The starting design is a 64-residue minibinder directed at a bacterial formyltransferase family protein, or possibly one domain of it.

Target sequence: MLNNKFDFLISYGYRYIIDEEVINLFNGNAINLHISYLPYNRGADPNFWSFVENSKKGVTIHLLDKGLDTGDIIVQKEIKFDKDETLASSYKKLNLEIQNLFIKNWDLIKTKSYKPKKQSGGTYHRSKDKDRYFSLLPDGWDTKISDLKQLYIK

Starting sequence: MSDDVVEFIKRLKKLLKGARPAATYRSKKNKKPALVLESESGVVVIIDVDDDDESEPFLSLFSS

Predicted starting complex, target first:
Amino acid sequence: MLNNKFDFLISYGYRYIIDEEVINLFNGNAINLHISYLPYNRGADPNFWSFVENSKKGVTIHLLDKGLDTGDIIVQKEIKFDKDETLASSYKKLNLEIQNLFIKNWDLIKTKSYKPKKQSGGTYHRSKDKDRYFSLLPDGWDTKISDLKQLYIK
Amino acid sequence: MSDDVVEFIKRLKKLLKGARPAATYRSKKNKKPALVLESESGVVVIIDVDDDDESEPFLSLFSS
Repeated sequence: MLNNKFDFLISYGYRYIIDEEVINLFNGNAINLHISYLPYNRGADPNFWSFVENSKKGVTIHLLDKGLDTGDIIVQKEIKFDKDETLASSYKKLNLEIQNLFIKNWDLIKTKSYKPKKQSGGTYHRSKDKDRYFSLLPDGWDTKISDLKQLYIK
Repeated sequence: MSDDVVEFIKRLKKLLKGARPAATYRSKKNKKPALVLESESGVVVIIDVDDDDESEPFLSLFSS
């Protein structure tokens, strides 16, 4: 471990489950910054799936537990996108928004001045689940989000 | 290292007093290390990167 004085654990962009024994060293002071509106689009490629599924879009800060993006929700923000948005630009916007949400709420998070909300329902995707749909996009990450509904039908 | 990761690290340096690189983290399922920051107060940030070569750009954010 990095330090004998462990105050808070923050995970950003980590694509794997953090070992429970590591999380336990922080006595519940462990959070993840996720670029979907949980409980939707747990796991990989959340911006992509939010457009393909046409689910509520946004960013979430949640407690870490044993699962991938399954812990209780601390704070969320719904994010709207214009029709001109692409997969790449939406990803950049979501990352800016989760960073802003974290910075704005860090004082409340570190003092535990929030009421966590248990997740139920939602969706989950693995990294490989995108491959068959993404291979159909001639513009790749430059694909406009308005074009992704064609993939869902197929 | 993605621009999103670089930007987050810059903001963390402003927010978390004394934030600096620390050891790496490896989970049981992923043998590639994640980048780790630690603040003076013991706030630990685990940041995943897309590429094994990201360590040098990450460390350059602390070299001045």

The binder's third strand pairs with a target strand, with backbone hydrogen bonds running from target D7 to Y12. Its first helix lays F8, R11 and L15 against a target helix bearing Q99, F102, I103 and W106. Binder Y25, A34 and D48 gather around a target loop containing Y14 and R15. All structures and binding changes described here are computed predictions, with no laboratory measurement behind them.

## Step 1: positions 7 and 43

Substituting E to Y at position 7 and V to K at position 43 makes the design far less likely to bind, by the model. No reliable pose emerges. Binder E7 only grazes target Q99, whereas binder V43 packs against target F8, I10 and W106. Placing a charge among those hydrophobic side chains is the likelier cause, although the substitutions are not separated. The starting design remains the incumbent.

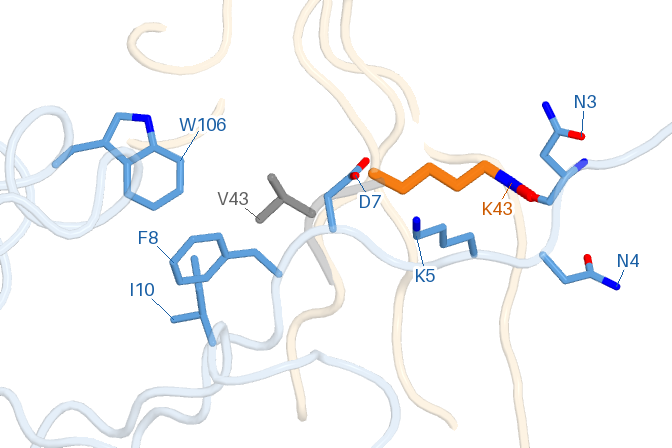
V to K at position 43 near target F8, I10 and W106, with the old side chain gray, the new one orange and target residues blue. These views use one predicted model apiece and draw its polar contacts as dashes; the discussion ignores those that don't recur across predictions.

## Step 2: positions 15 and 36

With L to R at position 15 and V to I at position 36, the design ranks far lower and is discarded. The model cannot place it with confidence. Binder V36 has no consistent target contact, but binder L15 rests on target F102, I103 and W106, a nonpolar patch that probably accommodates arginine poorly.

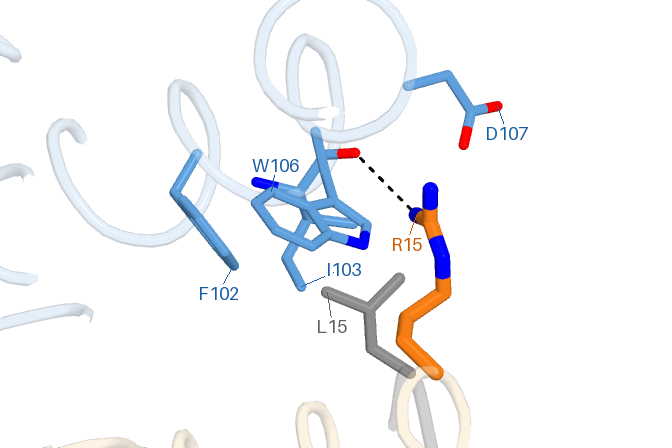
L to R at position 15, beside target F102, I103, W106 and D107.

## Step 3: positions 7 and 47

E to R at position 7 and I to A at position 47 are predicted to diminish binding sharply, so the incumbent stands. The pose again becomes uncertain. Binder E7 and I47 only brush target Q99 and Y12, respectively, so the contacts do not explain the result. Alanine may weaken the binder's pairing strand.

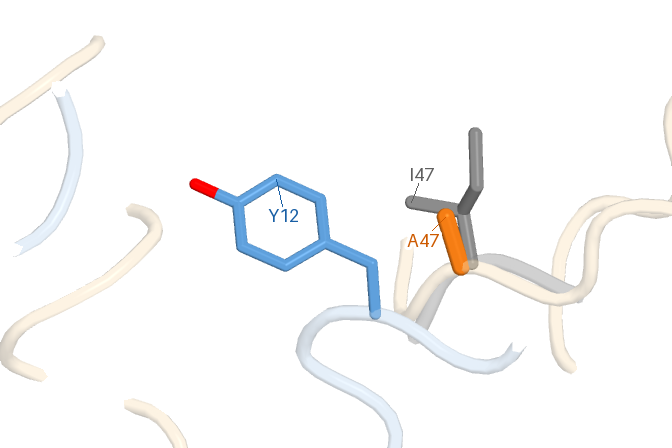
I to A at position 47, with target Y12.

## Step 4: positions 15 and 16

The design carrying L to F at position 15 and L to M at position 16 ranks lower and is not kept. Binder F15 retains the leucine's contacts with target F102, I103 and W106, while binder M16 adds target F102 to its contact with W106. Elsewhere, binder K32 gains a hydrogen bond to target Y14, and binder Y25 loses target I18. With the hydrophobic contacts preserved, the problem may be side-chain shape.

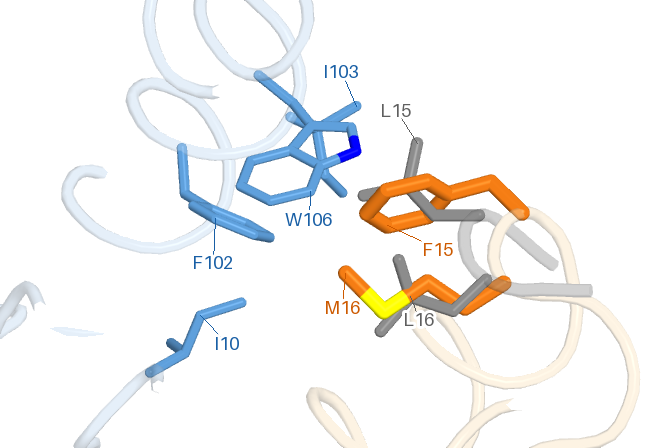
L to F at position 15 and L to M at position 16, near target I10, F102, I103 and W106.

## Step 5: positions 38 and 47

E to V at position 38 and I to V at position 47 are predicted to boost binding, and this design becomes the incumbent. Binder E38, on the second strand, scarcely reaches target N3, whereas valine packs against target L2 and F6. Binder V47 settles against target Y12, which isoleucine only skims. Valine suits both strands and nonpolar neighbours, so either substitution could contribute. The gain comes despite binder D48 losing its backbone hydrogen bond to target Y12.

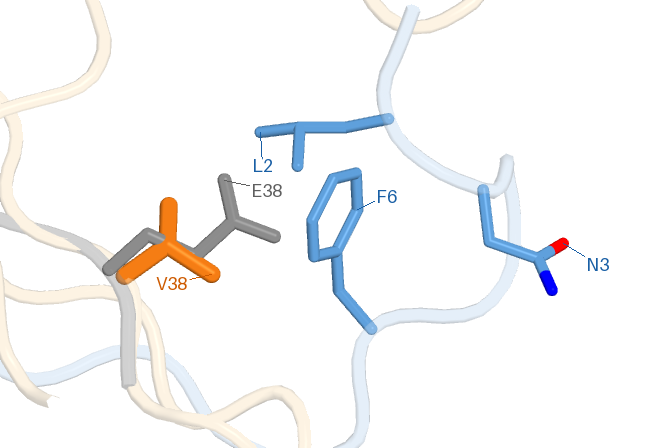
E to V at position 38, with target L2, N3 and F6.

## Step 6: positions 16 and 46

After L to I at position 16 and I to V at position 46, the design is much less likely to bind, by the model, and is dropped. Binder I16 still meets target W106. Binder V46 keeps its backbone hydrogen bonds and its contact with target Y14, but no longer reaches target L9. One missing methyl group may leave a gap there, though binder R11 and K28 also lose packing on target Q99 and D19, respectively.

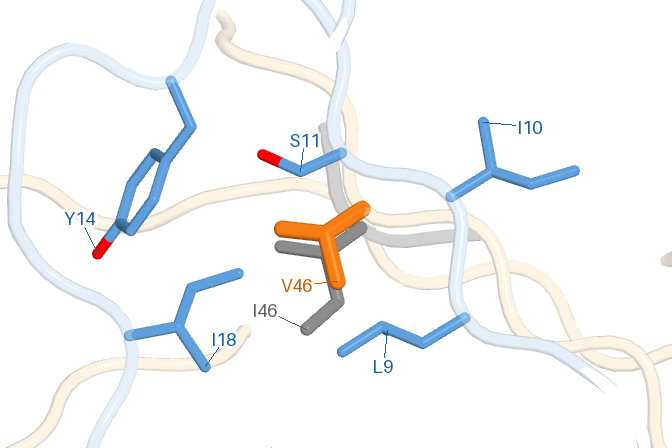
I to V at position 46, among target L9, I10, S11, Y14 and I18.

## Step 7: positions 8 and 46

A far lower ranking follows F to H at position 8 and I to T at position 46, leaving the incumbent in place. No dependable pose is found. In the incumbent, binder F8 nestles among target Y12, L33, Q99 and F102, and binder I46 covers target L9 and Y14. Both replacements are smaller and more polar, and either could spoil a hydrophobic contact.

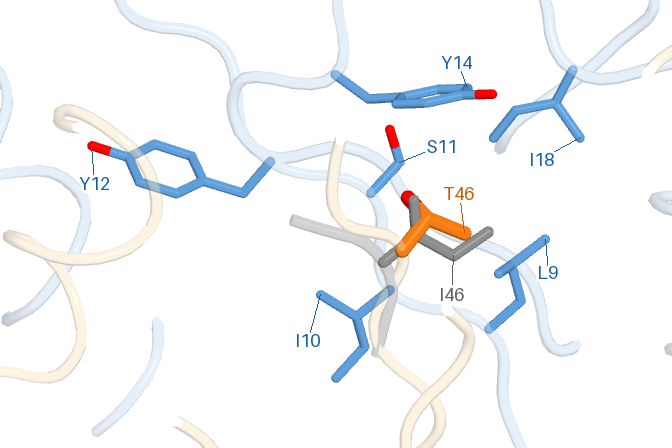
I to T at position 46, with target L9, I10, S11, Y12, Y14 and I18.

## Step 8: positions 38 and 62

V to R at position 38 and F to L at position 62 leave the ranking essentially unchanged, and neither is adopted. Binder R38 gives up target L2 and barely reaches F6. Binder L62, in the second helix, keeps target L25 but loses F6, while binder Y25 regains target I18. Packing around target F6 seems negotiable at these positions, which cautions against crediting binder V38 alone for step 5.

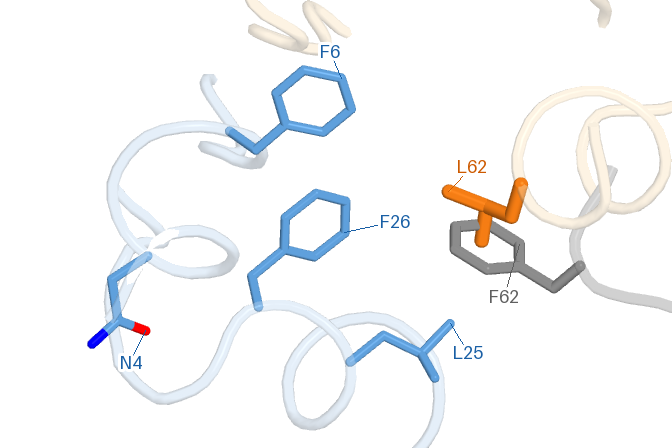
F to L at position 62, near target N4, F6, L25 and F26.

## Step 9: positions 7 and 30

With E to A at position 7 and N to S at position 30, the design is more likely to bind, by the model, and takes over as the incumbent. Binder A7, like the glutamate, hardly touches target Q99. Binder S30 keeps the loop's packing on target Y16 and adds a hydrogen bond to target Y14. Binder S27 now packs on Y14 too, and binder Y25 recovers target I18. The small serine may let this loop fit more closely, although alanine's preference for helices could also help.

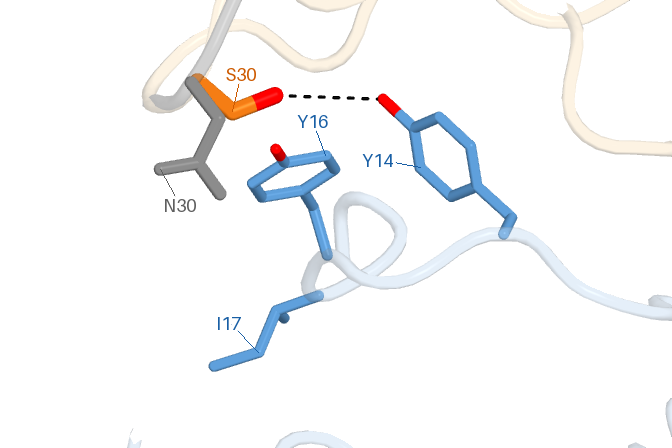
N to S at position 30, with target Y14, Y16 and I17.

## Step 10: positions 26 and 33

R to K at position 26 and P to S at position 33 are predicted to diminish binding and are not carried forward. Binder K26 keeps a faint contact with target D19, but both positions lose their faint contact with target Y14. Binder S27 gains a hydrogen bond to the backbone of target I17. These small changes explain little, though losing proline may loosen the binder's fold beside Y14.

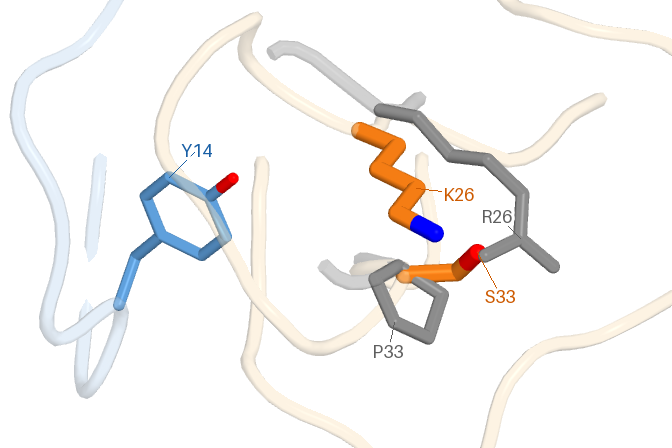
R to K at position 26 and P to S at position 33, with target Y14.

## Step 11: positions 34 and 55

The design with A to M at position 34 and S to K at position 55 ranks far below the incumbent and is set aside. Its placement on the target is uncertain. Binder S55 lies in a loop without a persistent target contact, whereas binder A34 sits directly against target Y14, where methionine may be too large.

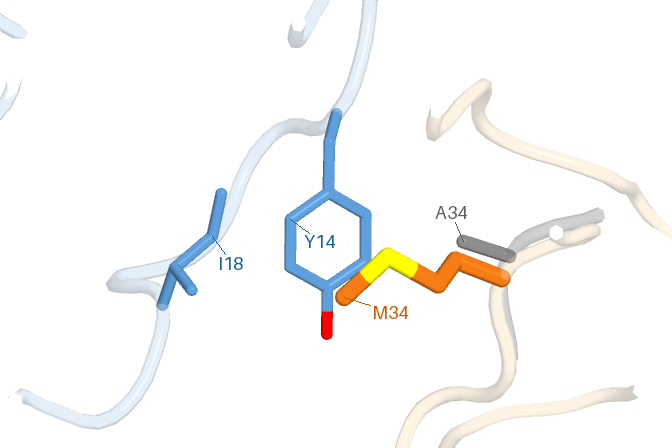
A to M at position 34, beside target Y14 and I18.

## Step 12: positions 29 and 48

K to R at position 29 and D to N at position 48 make the design about as likely to bind, by the model, so the incumbent stays. Binder R29 only brushes target I17 and D19. Binder N48 keeps its packing on target G13 but loses Y14 and the salt bridge to R15. That charge pair appears dispensable, perhaps because water competes for it.

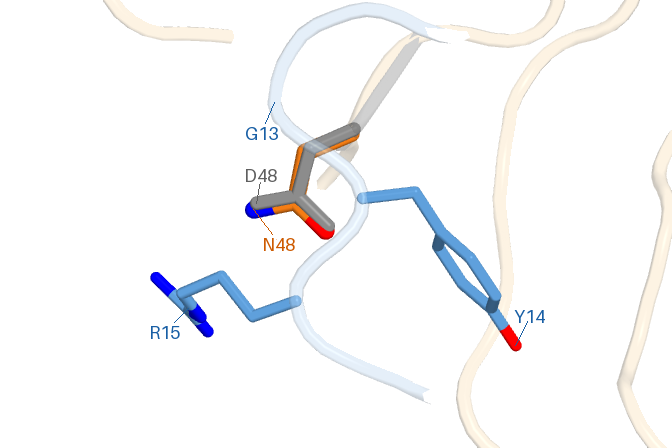
D to N at position 48, with target G13, Y14 and R15.

## Step 13: positions 25 and 48

Combining Y to A at position 25 with D to N at position 48 is predicted to diminish binding greatly, and the design is rejected. Binder Y25 packs on target Y14, I18 and V22 and hydrogen-bonds to both the backbone and side chain of D19. Alanine keeps none of this. The pose shifts, binder S27 loses its hydrogen bonds to target Y14, and binder N48 forms new ones to the backbone of target Y12 and G13. Since N48 is tolerated in step 12, removing the tyrosine is the probable cause.

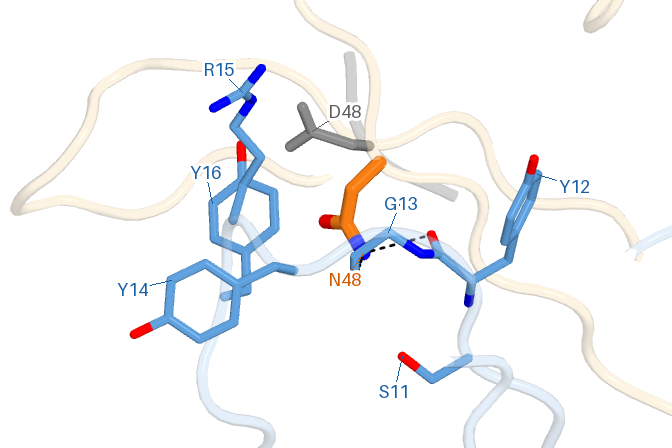
D to N at position 48, alongside target S11 through Y16.

## Step 14: positions 1 and 50

M to S at position 1 and D to E at position 50 rank far lower, and the incumbent is retained. Neither original residue holds a steady target contact. Binder S1 gains a backbone hydrogen bond to target Y91, and binder E50 a salt bridge with target R15. However, binder S30 and K32 lose their hydrogen bonds to target Y14, and binder V47 leaves target Y12. The new peripheral contacts may come at the expense of more valuable ones.

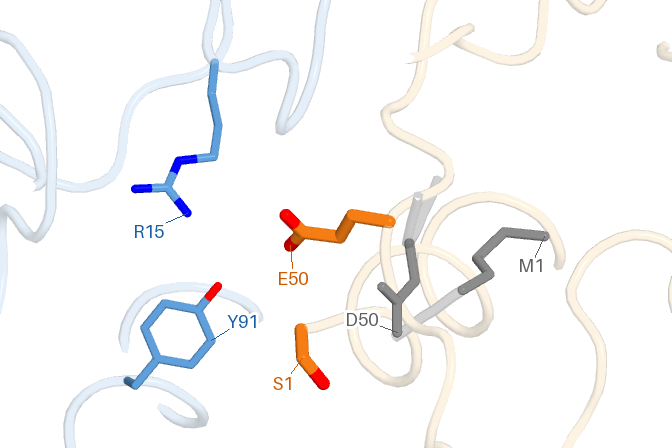
M to S at position 1 and D to E at position 50, with target R15 and Y91 and the old binder overlaid on the new pose.

## Step 15: positions 30 and 45

By the model, S to F at position 30 and V to W at position 45 make the design far less likely to bind, and neither is kept. No credible pose results. Phenylalanine cannot make the side-chain hydrogen bond that binder S30 offers target Y14. Binder V45 packs on target I10 within the strand pairing, where tryptophan may force the chains apart.

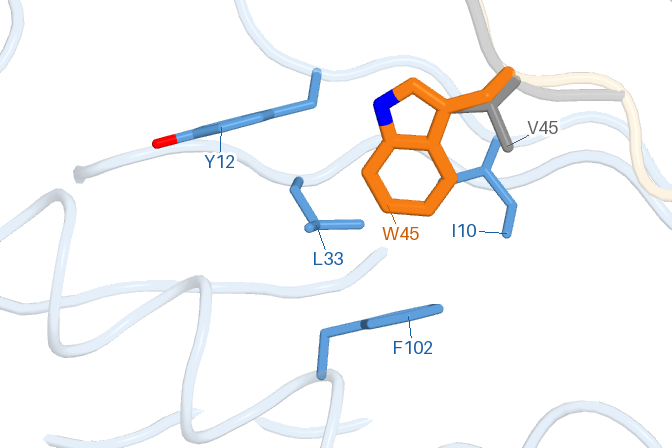
V to W at position 45, among target I10, Y12, L33 and F102.

## Step 16: positions 34 and 62

A to M at position 34, now with F to L at position 62, ranks much lower and is discarded. Binder M34 still packs on target Y14, but binder Y25 loses both Y14 and I18. Position 62 has no steady target contact before or after, and a new salt bridge between binder D50 and target R15 does not rescue the design. Together with steps 8 and 11, this suggests that methionine crowds the site and displaces the binder's tyrosine.

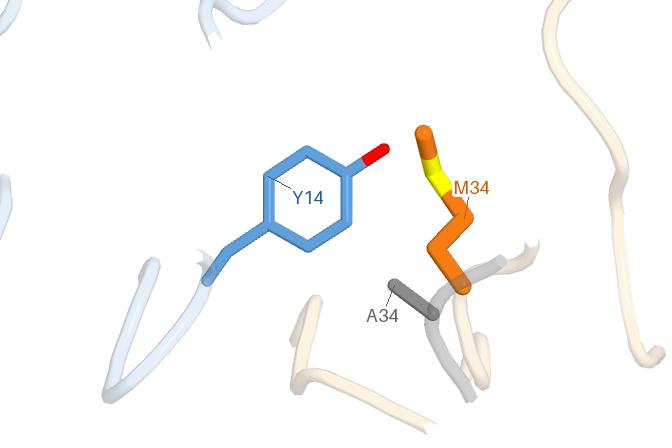
A to M at position 34, with target Y14.

## Step 17: positions 3 and 8

D to Y at position 3 and F to W at position 8 are predicted to diminish binding, so the incumbent holds. Binder W8 contacts the same target residues as phenylalanine. Binder Y3 trades a glancing contact with target K92 for packing on Y12 and N95 and a hydrogen bond to the Y12 backbone, and binder M1 reaches target Y91 and W141. Meanwhile, binder D4 loses target N95 and Q99, and binder R11 loses Q99. The added bulk may unseat the first helix.

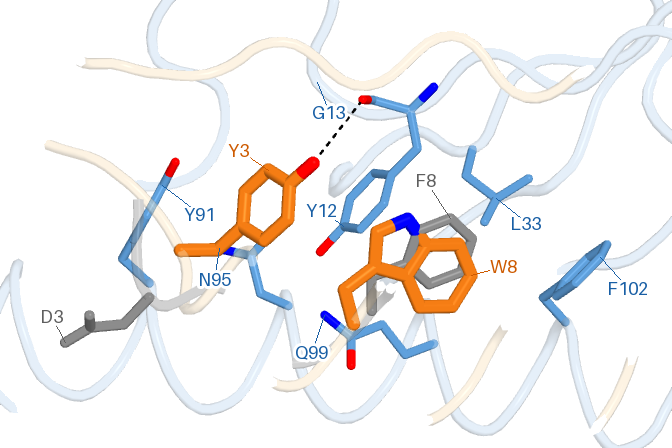
F to W at position 8 and D to Y at position 3, with target Y12, L33, Y91, N95, Q99 and F102.

## Step 18: positions 15 and 27

A large drop in ranking accompanies L to I at position 15 and S to W at position 27, and both are abandoned. Binder I15 keeps target W106 but exchanges F102 for I103. Binder W27 adds packing on target V22 and retains one hydrogen bond to Y14, while losing the backbone one. Binder Y25 loses its packing on target Y14 and I18 and its bond to the D19 backbone. Tryptophan plausibly competes for the tyrosine's space, though the isoleucine may share responsibility.

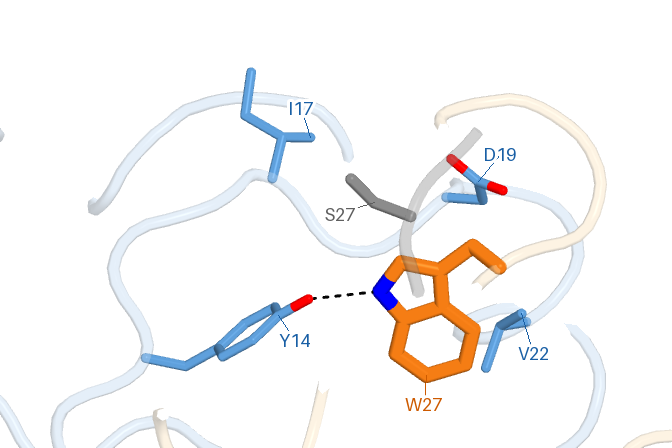
S to W at position 27, near target Y14, I17, D19 and V22.

## Step 19: positions 5 and 41

V to A at position 5 and S to D at position 41 produce no clear change in ranking and are not adopted. Before and after, binder positions 5 and 41 only skim target Y12 and D7, respectively. Binder F58 gains packing on target V22, while binder V47 loses target Y12. Both substituted positions appear peripheral.

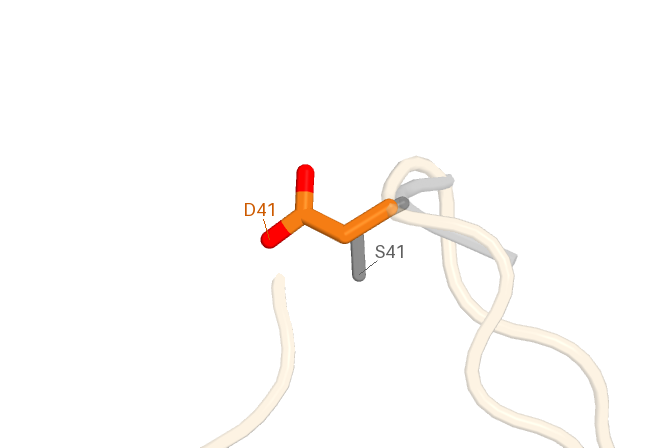
S to D at position 41, with no target residue near enough to be drawn.

## The resulting design

The best design overall is the incumbent from step 9. It carries E to A at position 7, N to S at position 30, E to V at position 38 and I to V at position 47. It ranks far higher than the starting design, and its interface is predicted with confidence.

Final sequence: MSDDVVAFIKRLKKLLKGARPAATYRSKKSKKPALVLVSESGVVVIVDVDDDDESEPFLSLFSS

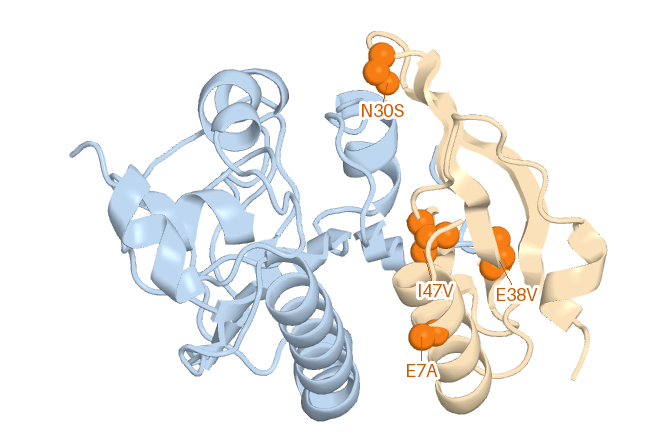
The whole final complex, with the target pale blue, the binder pale orange and side chains that differ from the start as orange spheres.

## What the predictions favor

Because substitutions come in pairs, preferences at individual positions are inferences. The predictions favor a binder strand paired with the target's F8 to I10 strand and lined with branched hydrophobic side chains: valine at binder positions 43 to 45 and 47, and the longer isoleucine at 46 to reach target L9. Against the target helix, they favor binder F8, L15 and L16 over even similar hydrophobic residues, with binder D4 and R11 engaging target N95, Q99 and N100.

Around target Y14, the preferred arrangement is one large aromatic residue, binder Y25, which also bonds to target D19. Its neighbours stay small, with hydrogen-bonding serines at binder positions 27 and 30 and alanine at 34. Binder positions 5, 29, 38, 41, 48 and 62 show some latitude.

The predictions disfavor charged or polar side chains on the hydrophobic patches, extra bulk in the strand pairing or beside target Y14, and peripheral contacts, such as a salt bridge to target R15, gained at the cost of the central ones.